# Redesigning a minibinder for an HTH iclR-type domain-containing protein

Target, an HTH iclR-type domain-containing protein: MAEKKYNSSSQERGYRVLLLLAGHEFDGLAPGQLAEALKTNPSNITRDLRVLQEVGLAEPLPTDQRRWRLGPKLIQVATQFQQSLTEIKRRADEVQQRYTRTPS

Starting minibinder: SKALLFAKLRKQFDKLADEAASPAQRNAIKKLAQRGQVLLASVPGVVGVTVELVVNKDGTATAIVTLENAKGKKAPYFLTQPITDDDDNQ

Predicted structure:
Amino acid sequence: MAEKKYNSSSQERGYRVLLLLAGHEFDGLAPGQLAEALKTNPSNITRDLRVLQEVGLAEPLPTDQRRWRLGPKLIQVATQFQQSLTEIKRRADEVQQRYTRTPS
Amino acid sequence: SKALLFAKLRKQFDKLADEAASPAQRNAIKKLAQRGQVLLASVPGVVGVTVELVVNKDGTATAIVTLENAKGKKAPYFLTQPITDDDDNQ
């Protein structure tokens, strides 16, 4: 019925490419390695990588442009998430201190 | 240990912030330091870290954070931050 309404094989493949790049920060992965891992052709992978690159989630390895790694946007997103957690902890600590303080 | 790497990273960014040409540049360096810490925390196998700052003519600063693994491979990351006074308006 609506099982595939919010899903597409090419979009899902792009997400899987992103996840496969994790842990390859020093050596990167070649498009052929990604194509083999995802059981698809290299032209699909090159297209996925270009889309990811356009939004900053993947980039060519600076020392070997034929290979790819996670891009800097992911660091920015992770930093924003960490800042949000820090603020939540600060608010929780503030609330706890209000309940444990004696009026002066 | 990674605790020593975080201390080394912080020291390098603190030096860059102390040498900043303006409060806006110092603020940009502080924001770059936060992103550098997340980068270092996120990449496994790091045994060395260095930072270089480039102040660009377009009003941005780029921190070149270079990670090194035990095999001697280096992974440079180019983290760019605007140098603006807009943060003074908060």
């Amino acid at each position: 019925m609506a099982e595939k309404k919010y899903n597409s094989s090419s979009q899902e493949r792009g997400y899987r490419v992103l996840l496969l790049l994790a842990g390859h920060e020093f050596d990167g992965l070649a498009p052929g390695q990604l194509a083999e891992a995802l059981k698809t052709n290299p032209s699909n992978i090159t297209r996925d990588l270009r889309v990811l690159q356009e939004v900053g989630l993947a980039e060519p390895l600076p020392t070997d442009q034929r290979r790819w790694r996670l891009g800097p946007k992911l660091i920015q997103v992770a930093t924003q998430f960490q800042q949000s957690l820090t603020e939540i902890k600060r608010r929780a600590d503030e609330v706890q201190q209000r309940y444990t303080r004696t009026p002066s | 240990s990674k605790a020593l790497l975080f201390a080394k990273l912080r020291k390098q960014f603190d030096k860059l912030a102390d040498e900043a040409a303006s409060p806006a540049q110092r603020n940009a360096i502080k924001k770059l330091a936060q992103r550098g810490q997340v980068l270092l925390a996120s990449v496994p196998g790091v045994v060395g870290v260095t930072v270089e700052l480039v102040v660009n003519k377009d009003g941005t600063a780029t921190a070149i954070v270079t990670l090194e693994n035990a095999k001697g491979k280096k992974a440079p990351y180019f983290l760019t931050q605007p140098i603006t006074d807009d943060d003074d308006n908060q």

All structures and binding effects described here are predicted by computer rather than measured.

1. Replacing P with G at position 76 and F with E at 78, both in the binder's third strand, is predicted to be neutral. Both old side chains rest against the target's P62. The replacements give up that packing, but G76 keeps the backbone hydrogen bond to target R69, suggesting that the P62 contacts are dispensable. The starting design remains the current lead.

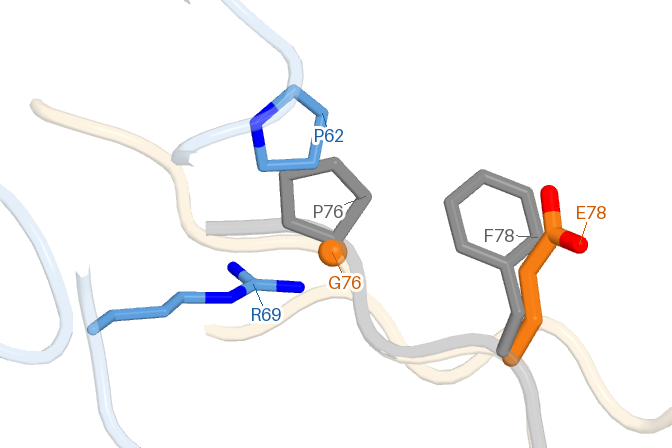
P to G at 76 and F to E at 78 near target P62 and R69, with old side chains gray, new ones orange and target residues blue. These views use one predicted model apiece and draw its polar contacts as dashes; the discussion ignores those that don't recur across predictions.

2. This variant changes L to A at position 67, N to R at 69, A to L at 75 and F to Y at 78. It ranks far lower and is dropped. In the lead, binder L67, N69 and A75 all touch the target's F26. No reliable bound structure emerges, but reshaping so much around that ring plausibly spoils the fit.

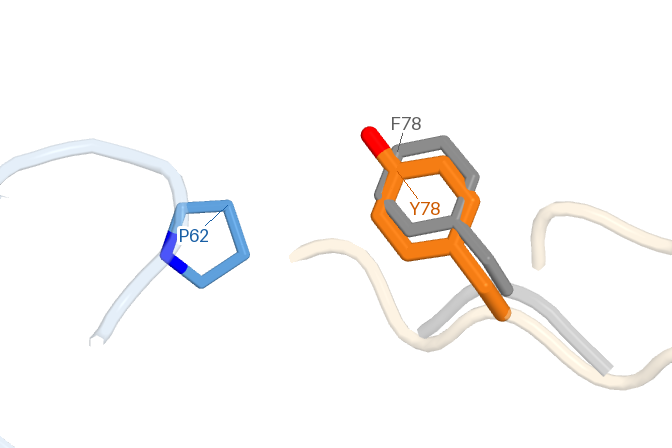
F to Y at 78, with target P62.

3. With K to L at position 73 and F to Y at 78, computed binding is essentially unchanged, and the lead stays. Leucine still touches target F26 but cannot form lysine's salt bridge with D27, while Y78 only grazes P62. The salt bridge therefore seems optional, and Y78 is unlikely to explain variant 2 by itself.

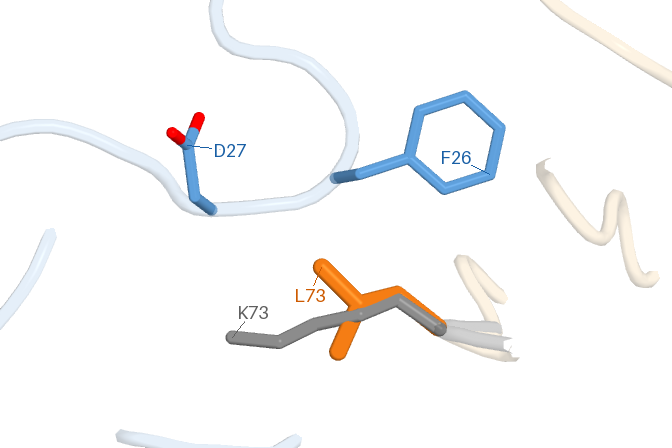
K to L at 73, with target F26 and D27.

4. Changing A to E at position 75 and Y to E at 77 is predicted to be strongly deleterious, so neither is kept. Binder A75 lies against target F26, and Y77 against E25 and R69. The variant's placement is uncertain, though the new negative charges may be repelled by the target's acidic E25 and D27.

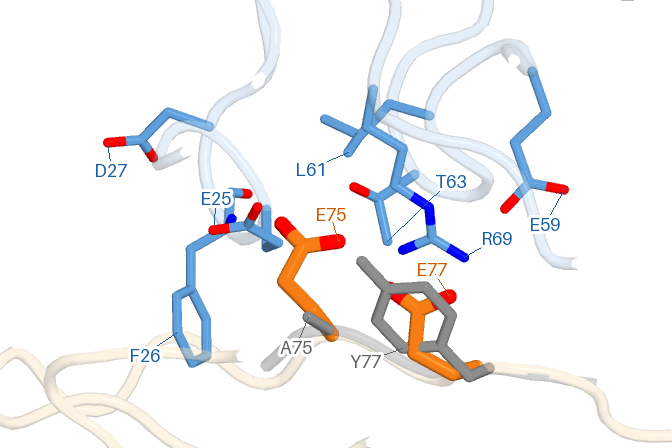
A to E at 75 and Y to E at 77, with target E25, F26, D27 and R69.

5. A variant with R to K at position 35, N to M at 69 and A to Y at 75 comes out far behind in the prediction and is discarded. R35, in the binder's second helix, leans on target Q76 and T79, while the other two flank F26. Added bulk beside that ring could be responsible, but there is no trustworthy complex to inspect.

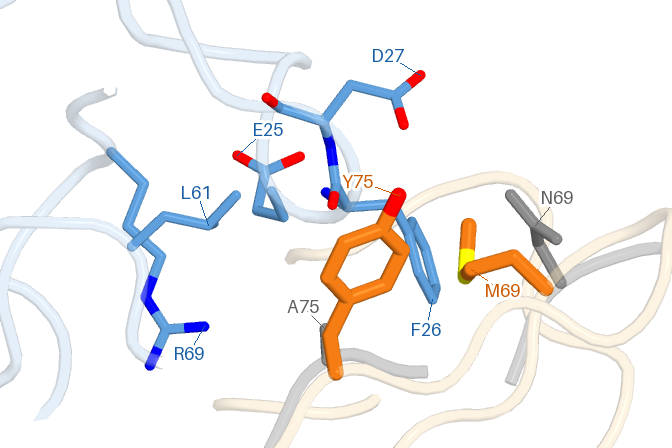
N to M at 69 and A to Y at 75, with target E25, F26 and D27.

6. Replacing Q with I at position 34, R with S at 35 and P with K at 44 is predicted to strengthen binding. Position 34 trades a hydrogen bond to target Q83 for packing on T79, and the short S35 hydrogen-bonds to T79. Threonine offers both a methyl and a hydroxyl, which may suit this pairing. Loop residue K44 only brushes target F26, and binder V38 loses touch with A78 and T79. All three replacements enter the new lead, their separate contributions unknown.

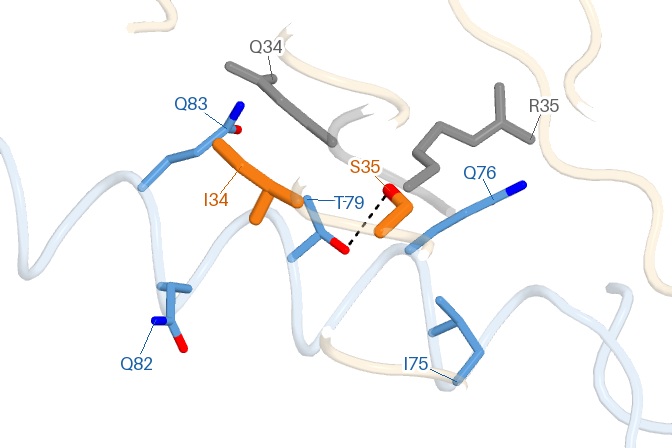
Q to I at 34 and R to S at 35, with target Q76, T79 and Q83.

7. After L to A at position 39, V to E at 46 and P to A at 76, computed binding goes down sharply, and the lead is retained. Binder L39 covers target I75, V46 meets F26, and P76 touches P62 and R69. The variant has no dependable docking. Since position 76 tolerates glycine, shrinking L39 and putting a charge beside F26 are the likelier causes.

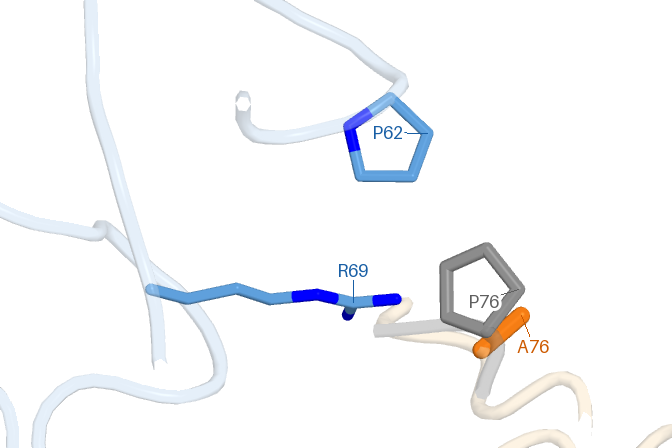
P to A at 76, with target P62 and R69.

8. Combining A to G at position 75, L to F at 79 and Q to I at 90 ranks much lower, and the variant is set aside. Glycine removes the methyl that meets target F26 and may loosen the strand. Binder L79 sits at the edge of target P72 and I75, while Q90 makes no lasting contact. With the bound arrangement unresolved, the cause remains open.

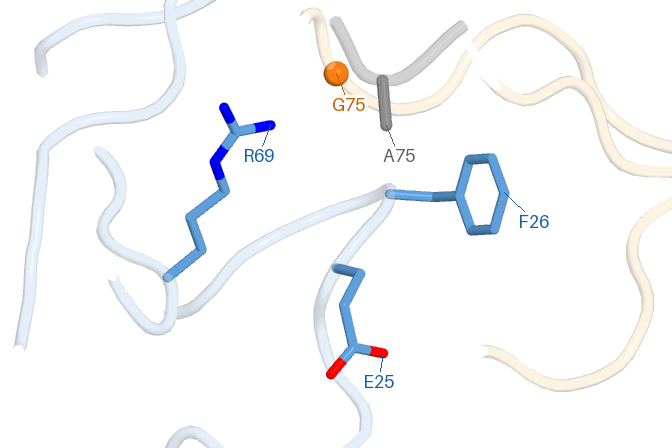
A to G at 75, with target E25, F26 and R69.

9. The replacements L to D at position 39, N to H at 69 and Y to F at 77 are predicted to weaken binding greatly and are not adopted. In the lead, these positions meet target I75, F26 and R69, respectively. No convincing complex forms in the model. Aspartate is a poor partner for hydrophobic I75, though either of the other changes could also contribute.

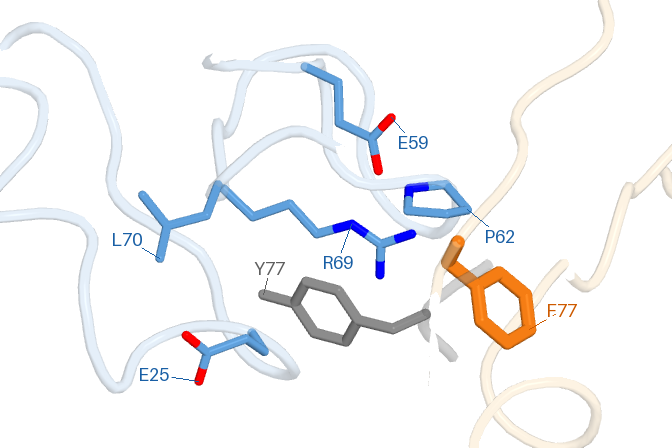
Y to F at 77, with target E25, R69 and L70.

10. With K to R at position 44, L to V at 67, Y to L at 77 and L to E at 79, the variant ranks far lower, leaving the lead in place. R44 and V67 preserve the old contacts with target F26, but L77 hardly reaches R69, and E79 presses a charged side chain against I75. Binder L39 also leaves I75, and V46 leaves F26, so disruption of both hydrophobic patches may explain the drop.

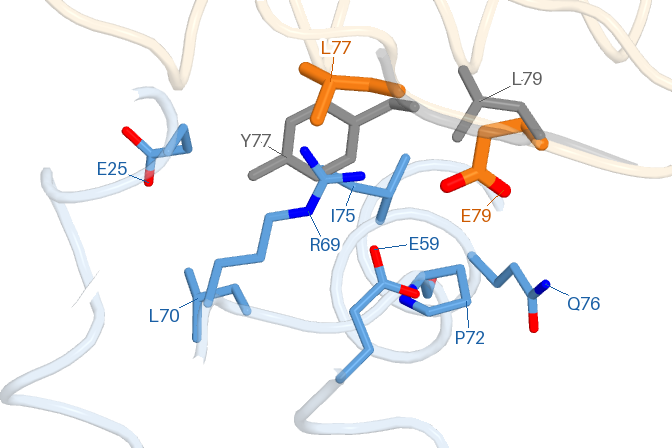
Y to L at 77 and L to E at 79, with target R69, P72 and I75.

11. Changing L to A at position 67, K to V at 73 and L to A at 79 is predicted to be highly deleterious, so the lead stands. A67 and V73 still touch target F26, but the D27 salt bridge disappears and A79 drifts out of contact. As variant 3 tolerates losing that bridge, the smaller side chains may be the problem, perhaps by supporting the binder's fold less well.

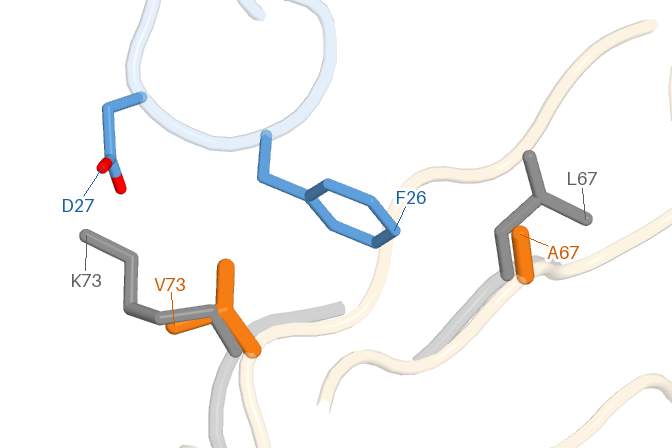
L to A at 67 and K to V at 73, with target F26 and D27.

12. A variant with V to I at position 38 and Y to H at 77 comes out ahead in the prediction and becomes the current lead. Where valine touches target I75, the slightly larger isoleucine packs against A78 and T79. H77 keeps a flat ring against target R69. A snugger fit between helices is a reasonable explanation, although neither replacement is tested alone.

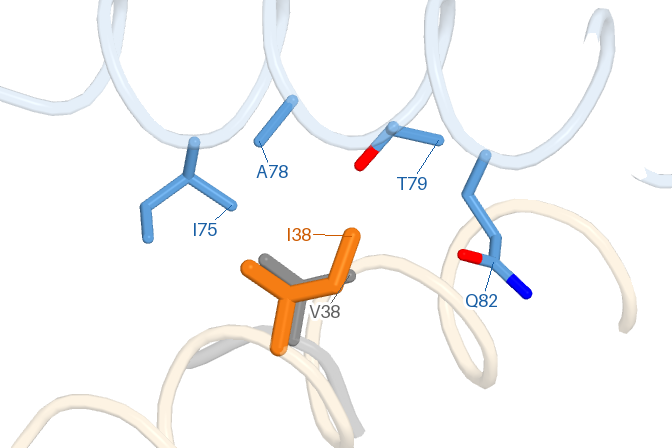
V to I at 38, with target I75, A78 and T79.

13. For K to N at position 73 and A to Y at 75, computed binding goes down steeply, and both are rejected. N73 loses the salt bridge to target D27 and only skims F26. Y75 still packs on F26 and adds a hydrogen bond to its backbone, yet binder P76 separates from target P62. The larger ring may shift the strand, costing more than the new bond provides.

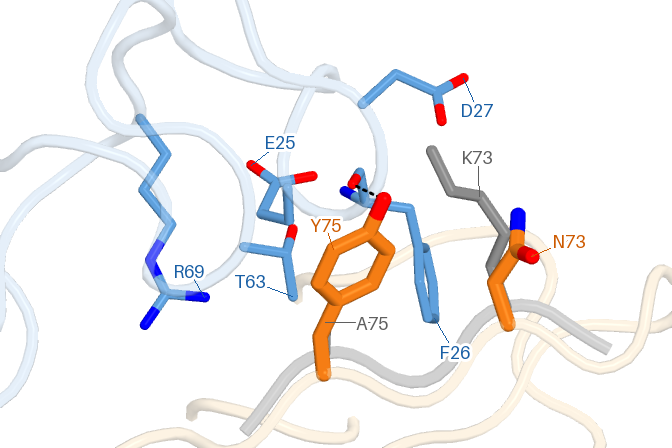
K to N at 73 and A to Y at 75, with target F26 and D27.

14. Replacing E with K at position 19, G with D at 48, H with Y at 77 and F with H at 78 is predicted to be beneficial, and all four carry into the lead. The restored tyrosine packs on target E25 as well as R69 and hydrogen-bonds to the backbone of L70, the most visible candidate for the gain. H78 only grazes target P72. K19 in the first helix and D48 in the first strand make no persistent target contact, so any effect of theirs is probably indirect.

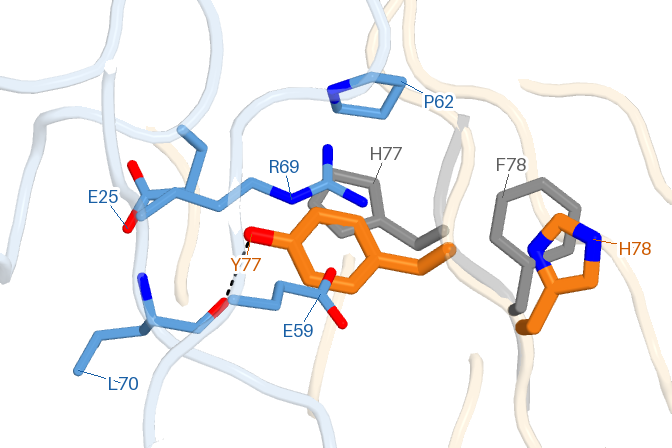
H to Y at 77 and F to H at 78, with target E25, R69 and L70.

15. Changing A to P at position 75 and Y to R at 77 ranks much lower, and the lead holds. The model cannot place this variant with confidence. Proline may distort the strand beside target F26, while arginine replaces the ring that engages E25, R69 and L70 and brings a like charge near R69.

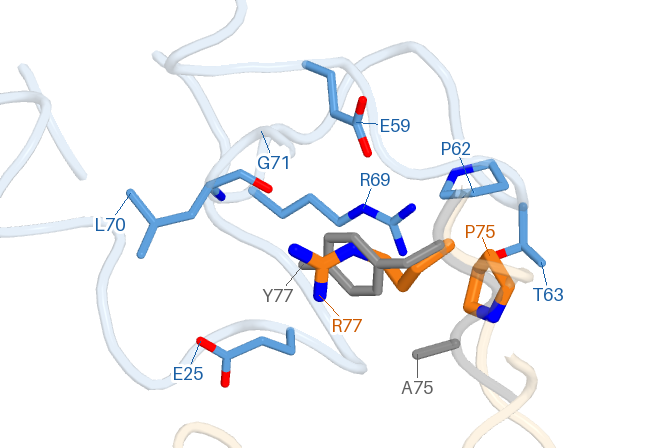
A to P at 75 and Y to R at 77, with target E25, F26, R69 and L70.

16. With I to T at position 34 and K to R at 73, the predicted effect is neutral, so the lead is kept. Threonine, branched like isoleucine, retains target T79 and Q82 but loses Q83. Arginine preserves the D27 salt bridge and adds packing on F26. Either both changes are mild or they offset each other.

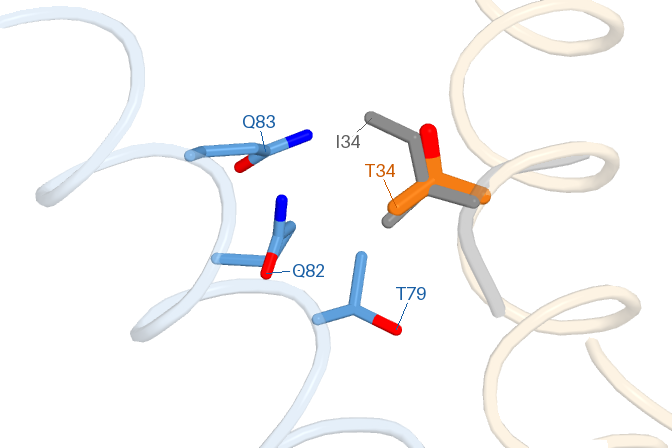
I to T at 34, with target T79, Q82 and Q83.

Variant 14 is the best overall, ranking far higher than the starting design, with a confidently predicted interface.

Final sequence: SKALLFAKLRKQFDKLADKAASPAQRNAIKKLAISGQILLASVKGVVDVTVELVVNKDGTATAIVTLENAKGKKAPYHLTQPITDDDDNQ

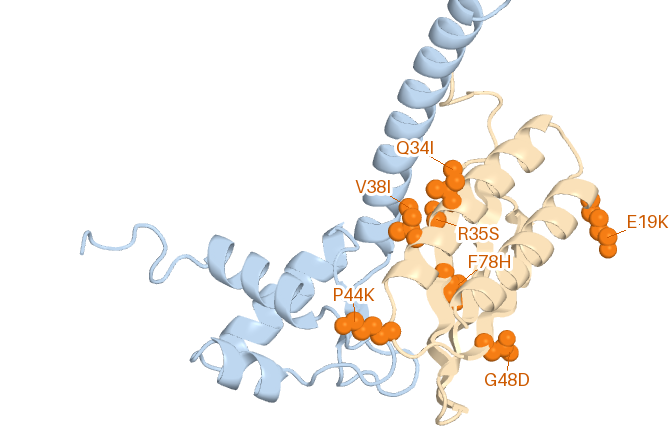
The final complex, with the target pale blue, the binder pale orange and side chains that differ from the start as orange spheres.

The predictions favor a binder that engages three parts of this target. Against the target helix running through I75, T79 and Q83, they favor hydrophobic L39 and L79 on I75, isoleucine at 38, a branched side chain at 34 and a small hydrogen-bonding serine at 35. Around target F26, they favor keeping binder V43, V46, L67, N69 and the small A75. At target R69, they favor a backbone hydrogen bond from position 76 and a ring at 77, preferably a tyrosine that also reaches E25 and L70.

Positions 76 and 78 tolerate some variety, and the salt bridge from 73 to target D27 appears optional. The predictions argue against charges facing the hydrophobic patches, smaller side chains at 39, 67 or 79, and replacing N69 or A75. Because every variant combines replacements, these preferences are inferred from patterns rather than established position by position.